Binder design against a Paenibacillus two-component sensor histidine kinase/response protein

Target, possibly one domain of the protein: MPSSIAVSLILSILSAHGPGFYQEPQGAKAPDEGNSLFHQAALFIKDNLPEPLSLERVAGHLHITTRHLTRLFRTYGHQSFVHYVQEQRVQMAKHLLLHSDREIKEIAALSGFESVHYFTRVFTSKLGVTPARFRRSQFSEGRSDSEL

Starting minibinder: QEFTKEEWEKIDDIEIDIYELMPKALAEEEPSDKEFKKELKKLVKKNSDEKIYEYFKEHQDEYFSLFRLQLRRKRSQ

The two are predicted to dock like this:
């Protein structure tokens, strides 16, 4: 079997092309313009969560109208722009509550809420518990069970 | 979920109006919850029915939180 010569030649070819030599995935579907714009909007929102995020600012970044932006979120996000932004902020806050020792006020600011008052109201509306109780229940459930 | 396509379009138009029109209708001072709710009620009832108003009432904290932040940016610039 002349495999050793053929294997050496194949390895030489692979080595000459470097680690970037590979086949493209098959069946990948190119996104349409609307879907692409929605993902660009979602990325911009994710990258700017701590800052004011208005319809005007996001639409301006994408060079589209505010009406077009609301249509993108209705069509591809299945919810309003405002609901999407505030949901992303609540998810960031959940992460910070579980994985840091930061004060509630600081978590509100890092998540993009101007005040602890409205942060607490929005968070509680979406999750059914206050931010402080949410954090406490994660630690207290573990400790309470072991102490009883 | 219980809204028709036309009702969702009204909701989306009202969302635009909250951020583009209501700042001009409110005092230059930072609005209170009561002032925002009053103006939101006027805006929604002028343009839609009670079912759509109940939607905005349910979500008013989300809208107001974002509204206050945006309003401070515009007036500081």
């Amino acid at each position: 079997m002349p495999s050793s010569i053929a294997v050496s030649l194949i390895l030489s070819i692979l080595s000459a092309h470097g680690p970037g030599f590979y086949q493209e995935p098959q069946g990948a579907k190119a996104p349409d313009e609307g879907n692409s714009l929605f993902h660009q909007a979602a990325l911009f929102i994710k990258d700017n969560l701590p800052e004011p995020l208005s319809l005007e600012r996001v639409a301006g970044h994408l060079h589209i109208t505010t009406r077009h932006l609301t249509r993108l979120f209705r069509t591809y996000g299945h919810q309003s722009f405002v609901h999407y932004v505030q949901e992303q902020r609540v998810q960031m806050a959940k992460h910070l509550l579980l994985h840091s020792d930061r004060e509630i006020k600081e978590i509100a600011a890092l998540s993009g809420f101007e005040s602890v008052h409205y942060f607490t109201r929005v968070f509680t509306s979406k999750l059914g518990v206050t931010p402080a109780r949410f954090r406490r229940s994660q630690f207290s459930e573990g400790r309470s069970d072991s102490e009883l | 979920q219980e809204f028709t396509k036309e009702e969702w379009e009204k909701i989306d138009d009202i969302e635009i109006d909250i951020y583009e029109l209501m700042p001009k209708a409110l005092a230059e001072e930072e609005p209170s919850d009561k002032e925002f709710k009053k103006e939101l009620k006027k805006l929604v009832k002028k343009n839609s029915d009670e079912k759509i108003y109940e939607y905005f009432k349910e979500h008013q904290d989300e809208y107001f939180s974002l509204f206050r932040l945006q309003l401070r940016r515009k007036r500081s610039q």

All structures and binding effects here are computed, and none was measured.

Once E15D+Y63R is in the binder, predicted affinity is far lower, and no reliable pose emerges. Binder E15 had hydrogen-bonded to target S80 and the F81 backbone, and both original side chains lay against target V82. Aspartate may fall short of those bonds, or arginine may suit the nonpolar valine poorly. The starting design remains the current lead.

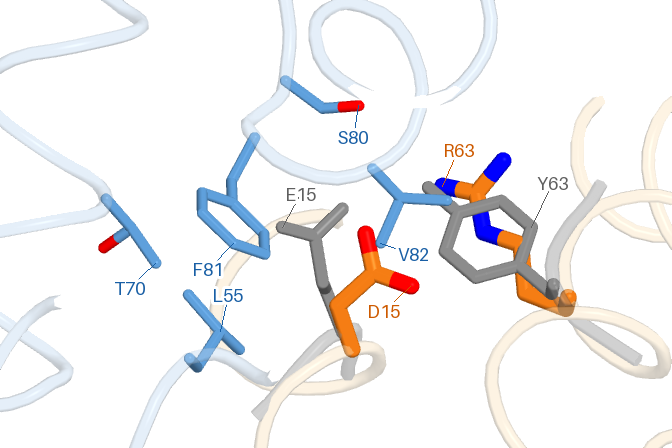
E15D+Y63R overlaid on the earlier pose near target S80, F81 and V82, with old side chains gray, new ones orange and target residues blue. Dashes in these pictures mark polar contacts in a single prediction; the description keeps to bonds found in a majority of the models.

Against the target, Y55V+D61P+E62S is modelled to perform far worse than the current lead, again without a credible pose. Binder Y55 only grazed target S80, but D61 and E62 formed salt bridges with target R121 and K126. Losing both acids, or putting proline at 61 in the third helix, could be responsible. All are dropped.

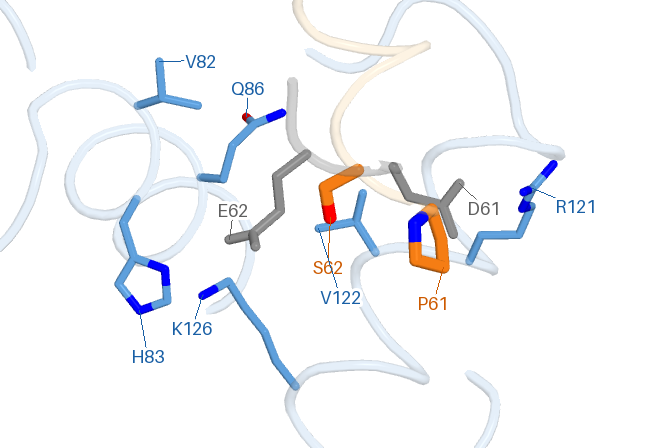
D61P and E62S overlaid on the earlier pose near target Q86, R121 and K126.

Note on E9D: predicted binding falls sharply, so it is set aside. Binder E9, in the first helix, had no stable target contact, and the variant cannot be placed with confidence. The contacts don't explain this result.

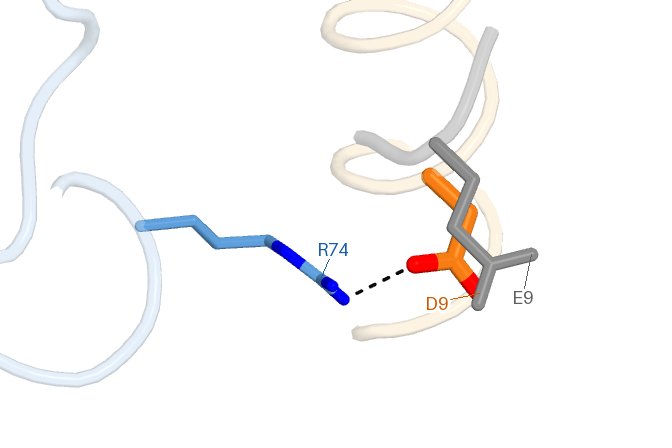
E9D beside target R74.

Benchmarked against the current lead, L69Q ranks higher for predicted binding and is kept. The leucine, in the binder's third helix, rested on target P52 and E114. Glutamine still touches P52 and adds hydrogen bonds to target R89 and the backbone of L53 and G112. Its amide both donates and accepts hydrogen bonds, so it plausibly satisfies polar groups that leucine could only cover.

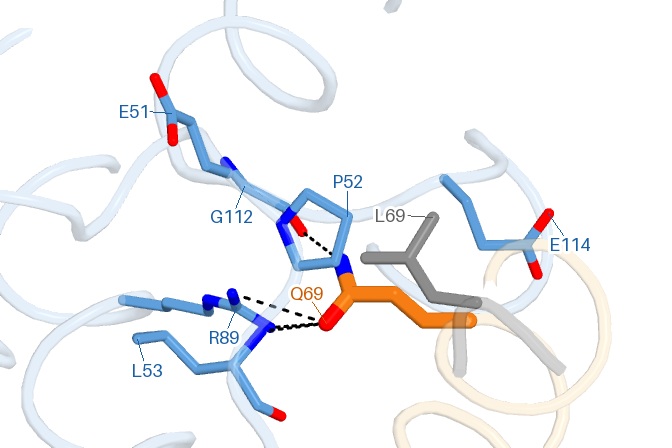
L69Q among target P52, L53, R89, G112 and E114.

If the binder is given K5E+Y19F+Y53F, it is predicted to bind better, and this becomes the current lead. Binder position 5 goes from no lasting contact to a salt bridge with target R74. F19 leans on target V82 as the tyrosine did, while 53 stays off the interface. Binder W8 also picks up target Q79 and S80. The charge reversal is an attractive explanation, but this step doesn't isolate it.

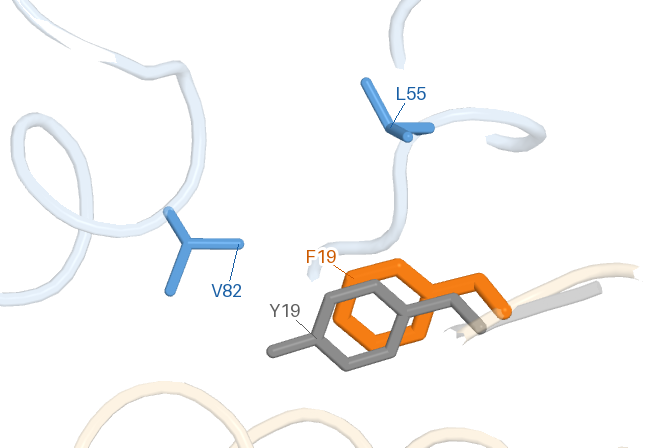
Y19F near target L55 and V82.

With D61G+R68Q in the sequence, expected affinity is lower, and the pair is discarded. Glycine gives up binder D61's packing and salt bridge with target R121, and glutamine only brushes target Y118, where R68 had rested. Binder D33 loses Y118 too. A loosened grip on this patch seems likely, perhaps compounded by glycine's weak helix propensity.

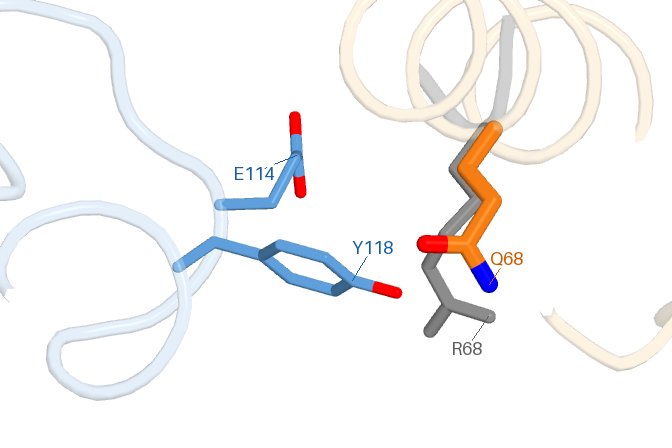
R68Q near target E114 and Y118.

H59M+Q70M is predicted to outperform the current lead and replaces it. Binder H59 touched target H83, whereas methionine reaches both H83 and V82. M70 sits against target S54 as glutamine did, and binder F19 now meets S54 as well. Flexible nonpolar side chains may cover this surface better, though neither substitution can take sole credit.

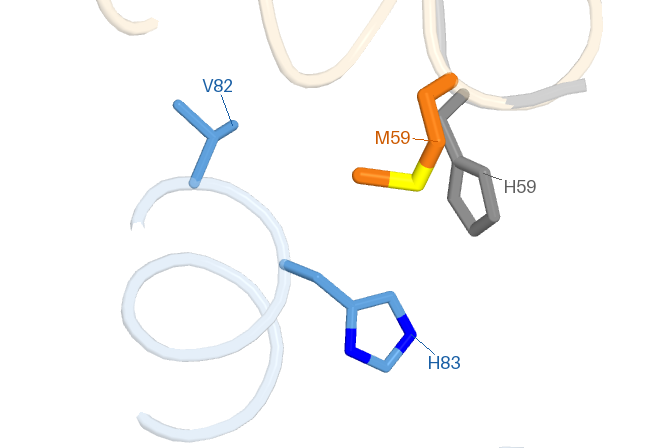
H59M against target V82 and H83.

Note on E62A: computed binding goes down, so glutamate stays. Binder E62 lay against target Q86, V122 and K126, with a salt bridge to the lysine. Alanine has only a backbone hydrogen bond to target Y118, and binder D33 loses its bonds to Y118 and R121. New contacts from binder D61, S65 and R68 apparently don't compensate, though which loss matters is unclear.

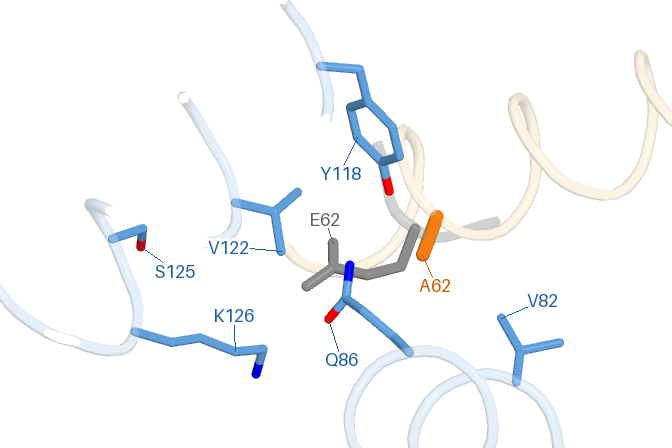
E62A near target Q86, Y118, V122 and K126.

Next to the current lead, R72Y ranks lower for predicted binding and is not kept. Binder R72, late in the third helix, formed a salt bridge with target E114. The uncharged tyrosine finds no steady partner, so losing that pairing is the likely cost.

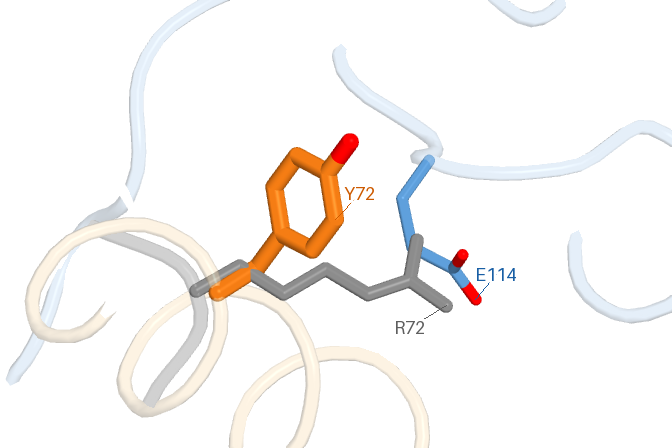
R72Y near target E114.

Given R72S, the binder is expected to bind worse, and arginine stays. Serine also forfeits the bridge to target E114 and makes no replacement contact. With a large and a small neutral residue both losing, charge or reach seems to matter more than bulk in this design.

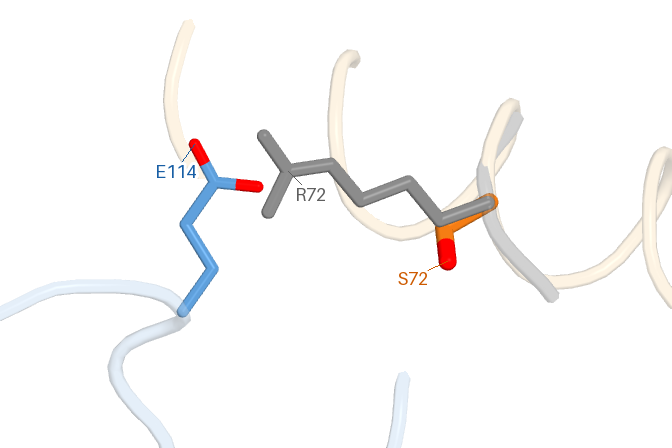
R72S near target E114.

Once I16R+L66F is in, predicted affinity is about unchanged, and the current lead stands. Binder R16 keeps isoleucine's contacts with target R67 and T70, reaches T66 and hydrogen-bonds to T70, but puts a positive charge near R67. F66 adds target F81 to leucine's contacts with V82, V85 and Q86. Meanwhile binder E20 loses its bond to target T66, so gains and losses may cancel.

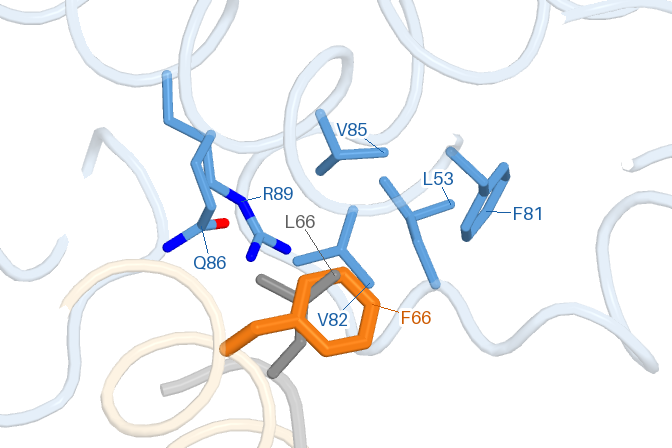
L66F among target F81, V82, V85 and Q86.

In the model, M59E+S65N+M70Q performs far worse than the current lead and is rejected. Binder E59 holds target H83 but loses V82. N65 gains contact with target F113 and a hydrogen bond to the E114 backbone, where serine had only glancing contacts. Q70 still meets target S54, but binder F19 no longer does. This reverses the nonpolar gains that came with the methionines, a plausible cause, although asparagine may also strain the helix.

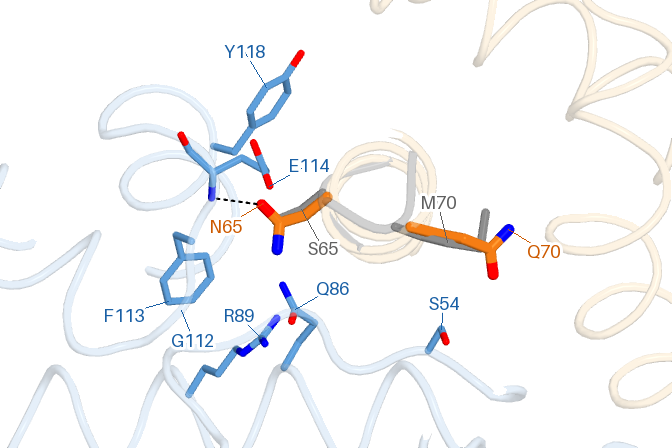
S65N and M70Q near target S54, F113 and E114.

Note on E9D+E62P: predicted binding goes up, and both enter the current lead. Binder D9 now forms a salt bridge with target R74, which E9 did not. P62 gives up target V122 and K126 but, unlike alanine, stays against Q86. Binder D61 and S65 settle onto target Y118 and R68 pairs with E114, while D33 and F64 lose Y118. Proline may favor a different local fit, and the K126 bridge looks dispensable here. E9D alone fared badly in an earlier design, so its effect seems to depend on context, and the credit cannot be divided.

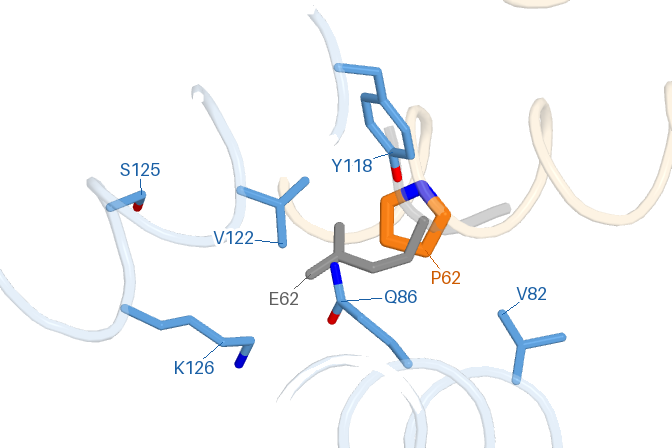
E62P near target Q86, Y118, V122 and K126.

Compared with the current lead, W8L ranks far lower for computed binding, so tryptophan stays. In the binder's first helix, W8 spanned target R74, H78, Q79 and S80, while leucine reaches only R74. Binder D9's salt bridge also disappears, as do the contacts of F19 with target S54 and M59 with V82. The broad ring probably anchors this helix and helps position the rest.

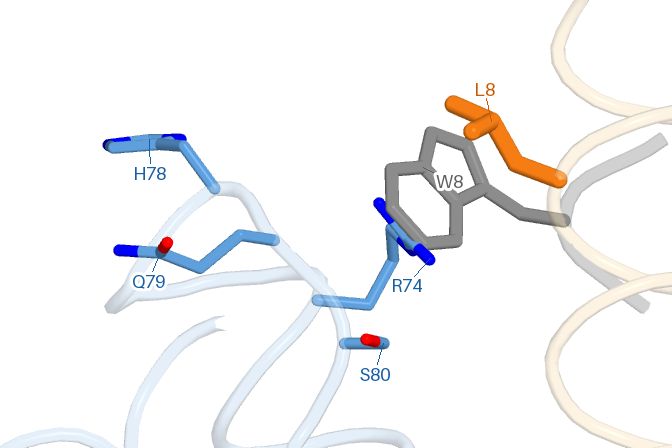
W8L beside target R74, H78, Q79 and S80.

If the binder carries S76A, it is predicted to bind about the same, and the current lead is unchanged. Neither side chain at this C-terminal position engages the target consistently, and the small contact shifts elsewhere have no evident net effect.

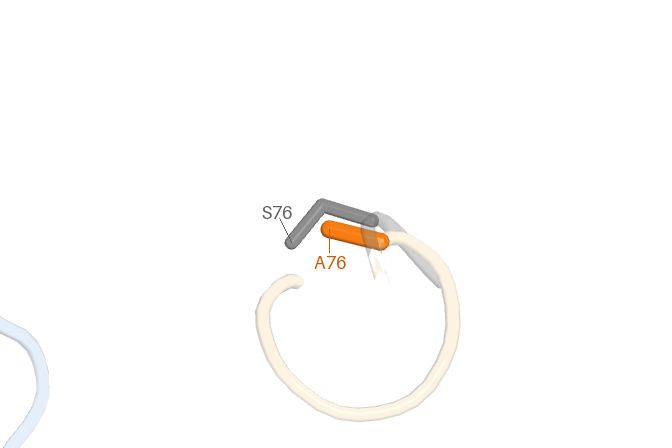
S76A, with no target residue close enough to draw.

With D17M+L66E in place, predicted affinity is far lower, no dependable pose remains, and the pair is dropped. Binder D17 had no regular target contact, while L66 sat on target V82 and V85. Burying a carboxylate against two valines is the likelier problem, especially as phenylalanine was tolerated there, but D17M cannot be excluded.

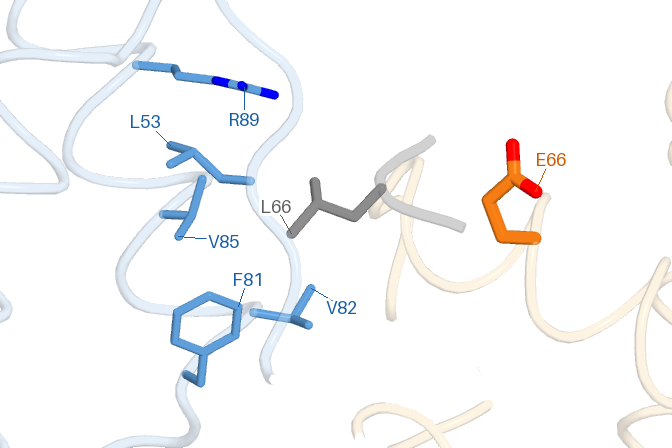
L66E overlaid on the earlier pose near target F81, V82 and V85.

The best design overall carries K5E+E9D+Y19F+Y53F+H59M+E62P+L69Q+Q70M. It has a confidently modelled interface and is predicted to bind far better than the start.

Final sequence: QEFTEEEWDKIDDIEIDIFELMPKALAEEEPSDKEFKKELKKLVKKNSDEKIFEYFKEMQDPYFSLFRQMLRRKRSQ

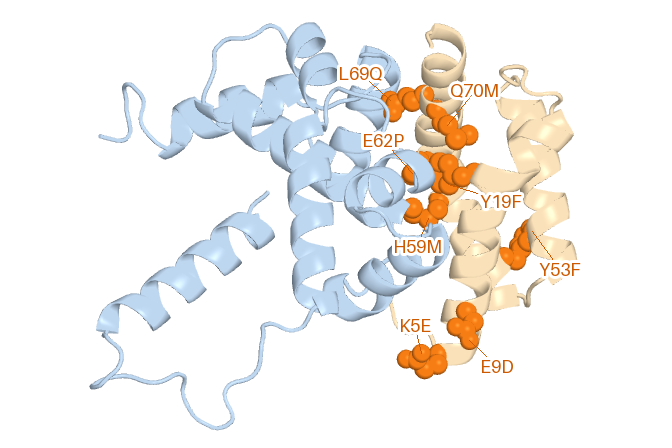
The final complex, with the target pale blue, the binder pale orange and side chains that differ from the start as orange spheres.

For this target, the predictions favor a large aromatic at binder position 8, covering target R74 and H78 through S80, with binder acids at 5, 9 and 12 around R74. They favor nonpolar or aromatic side chains at binder 19, 59, 63 and 66 around target V82, and methionine at binder 70 against target S54, though these preferences come from combined substitutions. Binder 69 does better with a hydrogen-bonding amide reaching target R89 and the G112 backbone.

The favored design also keeps binder E15 at the target F81 backbone, D61 opposite target R121, and arginines at binder 68 and 72, which pair with target E114 in some of the models. Proline at binder 62 is supported only alongside D9. The predictions argue against shrinking binder W8, putting alanine at 62 or neutralizing R72, and, less directly, against bringing new charges up to target V82 and V85.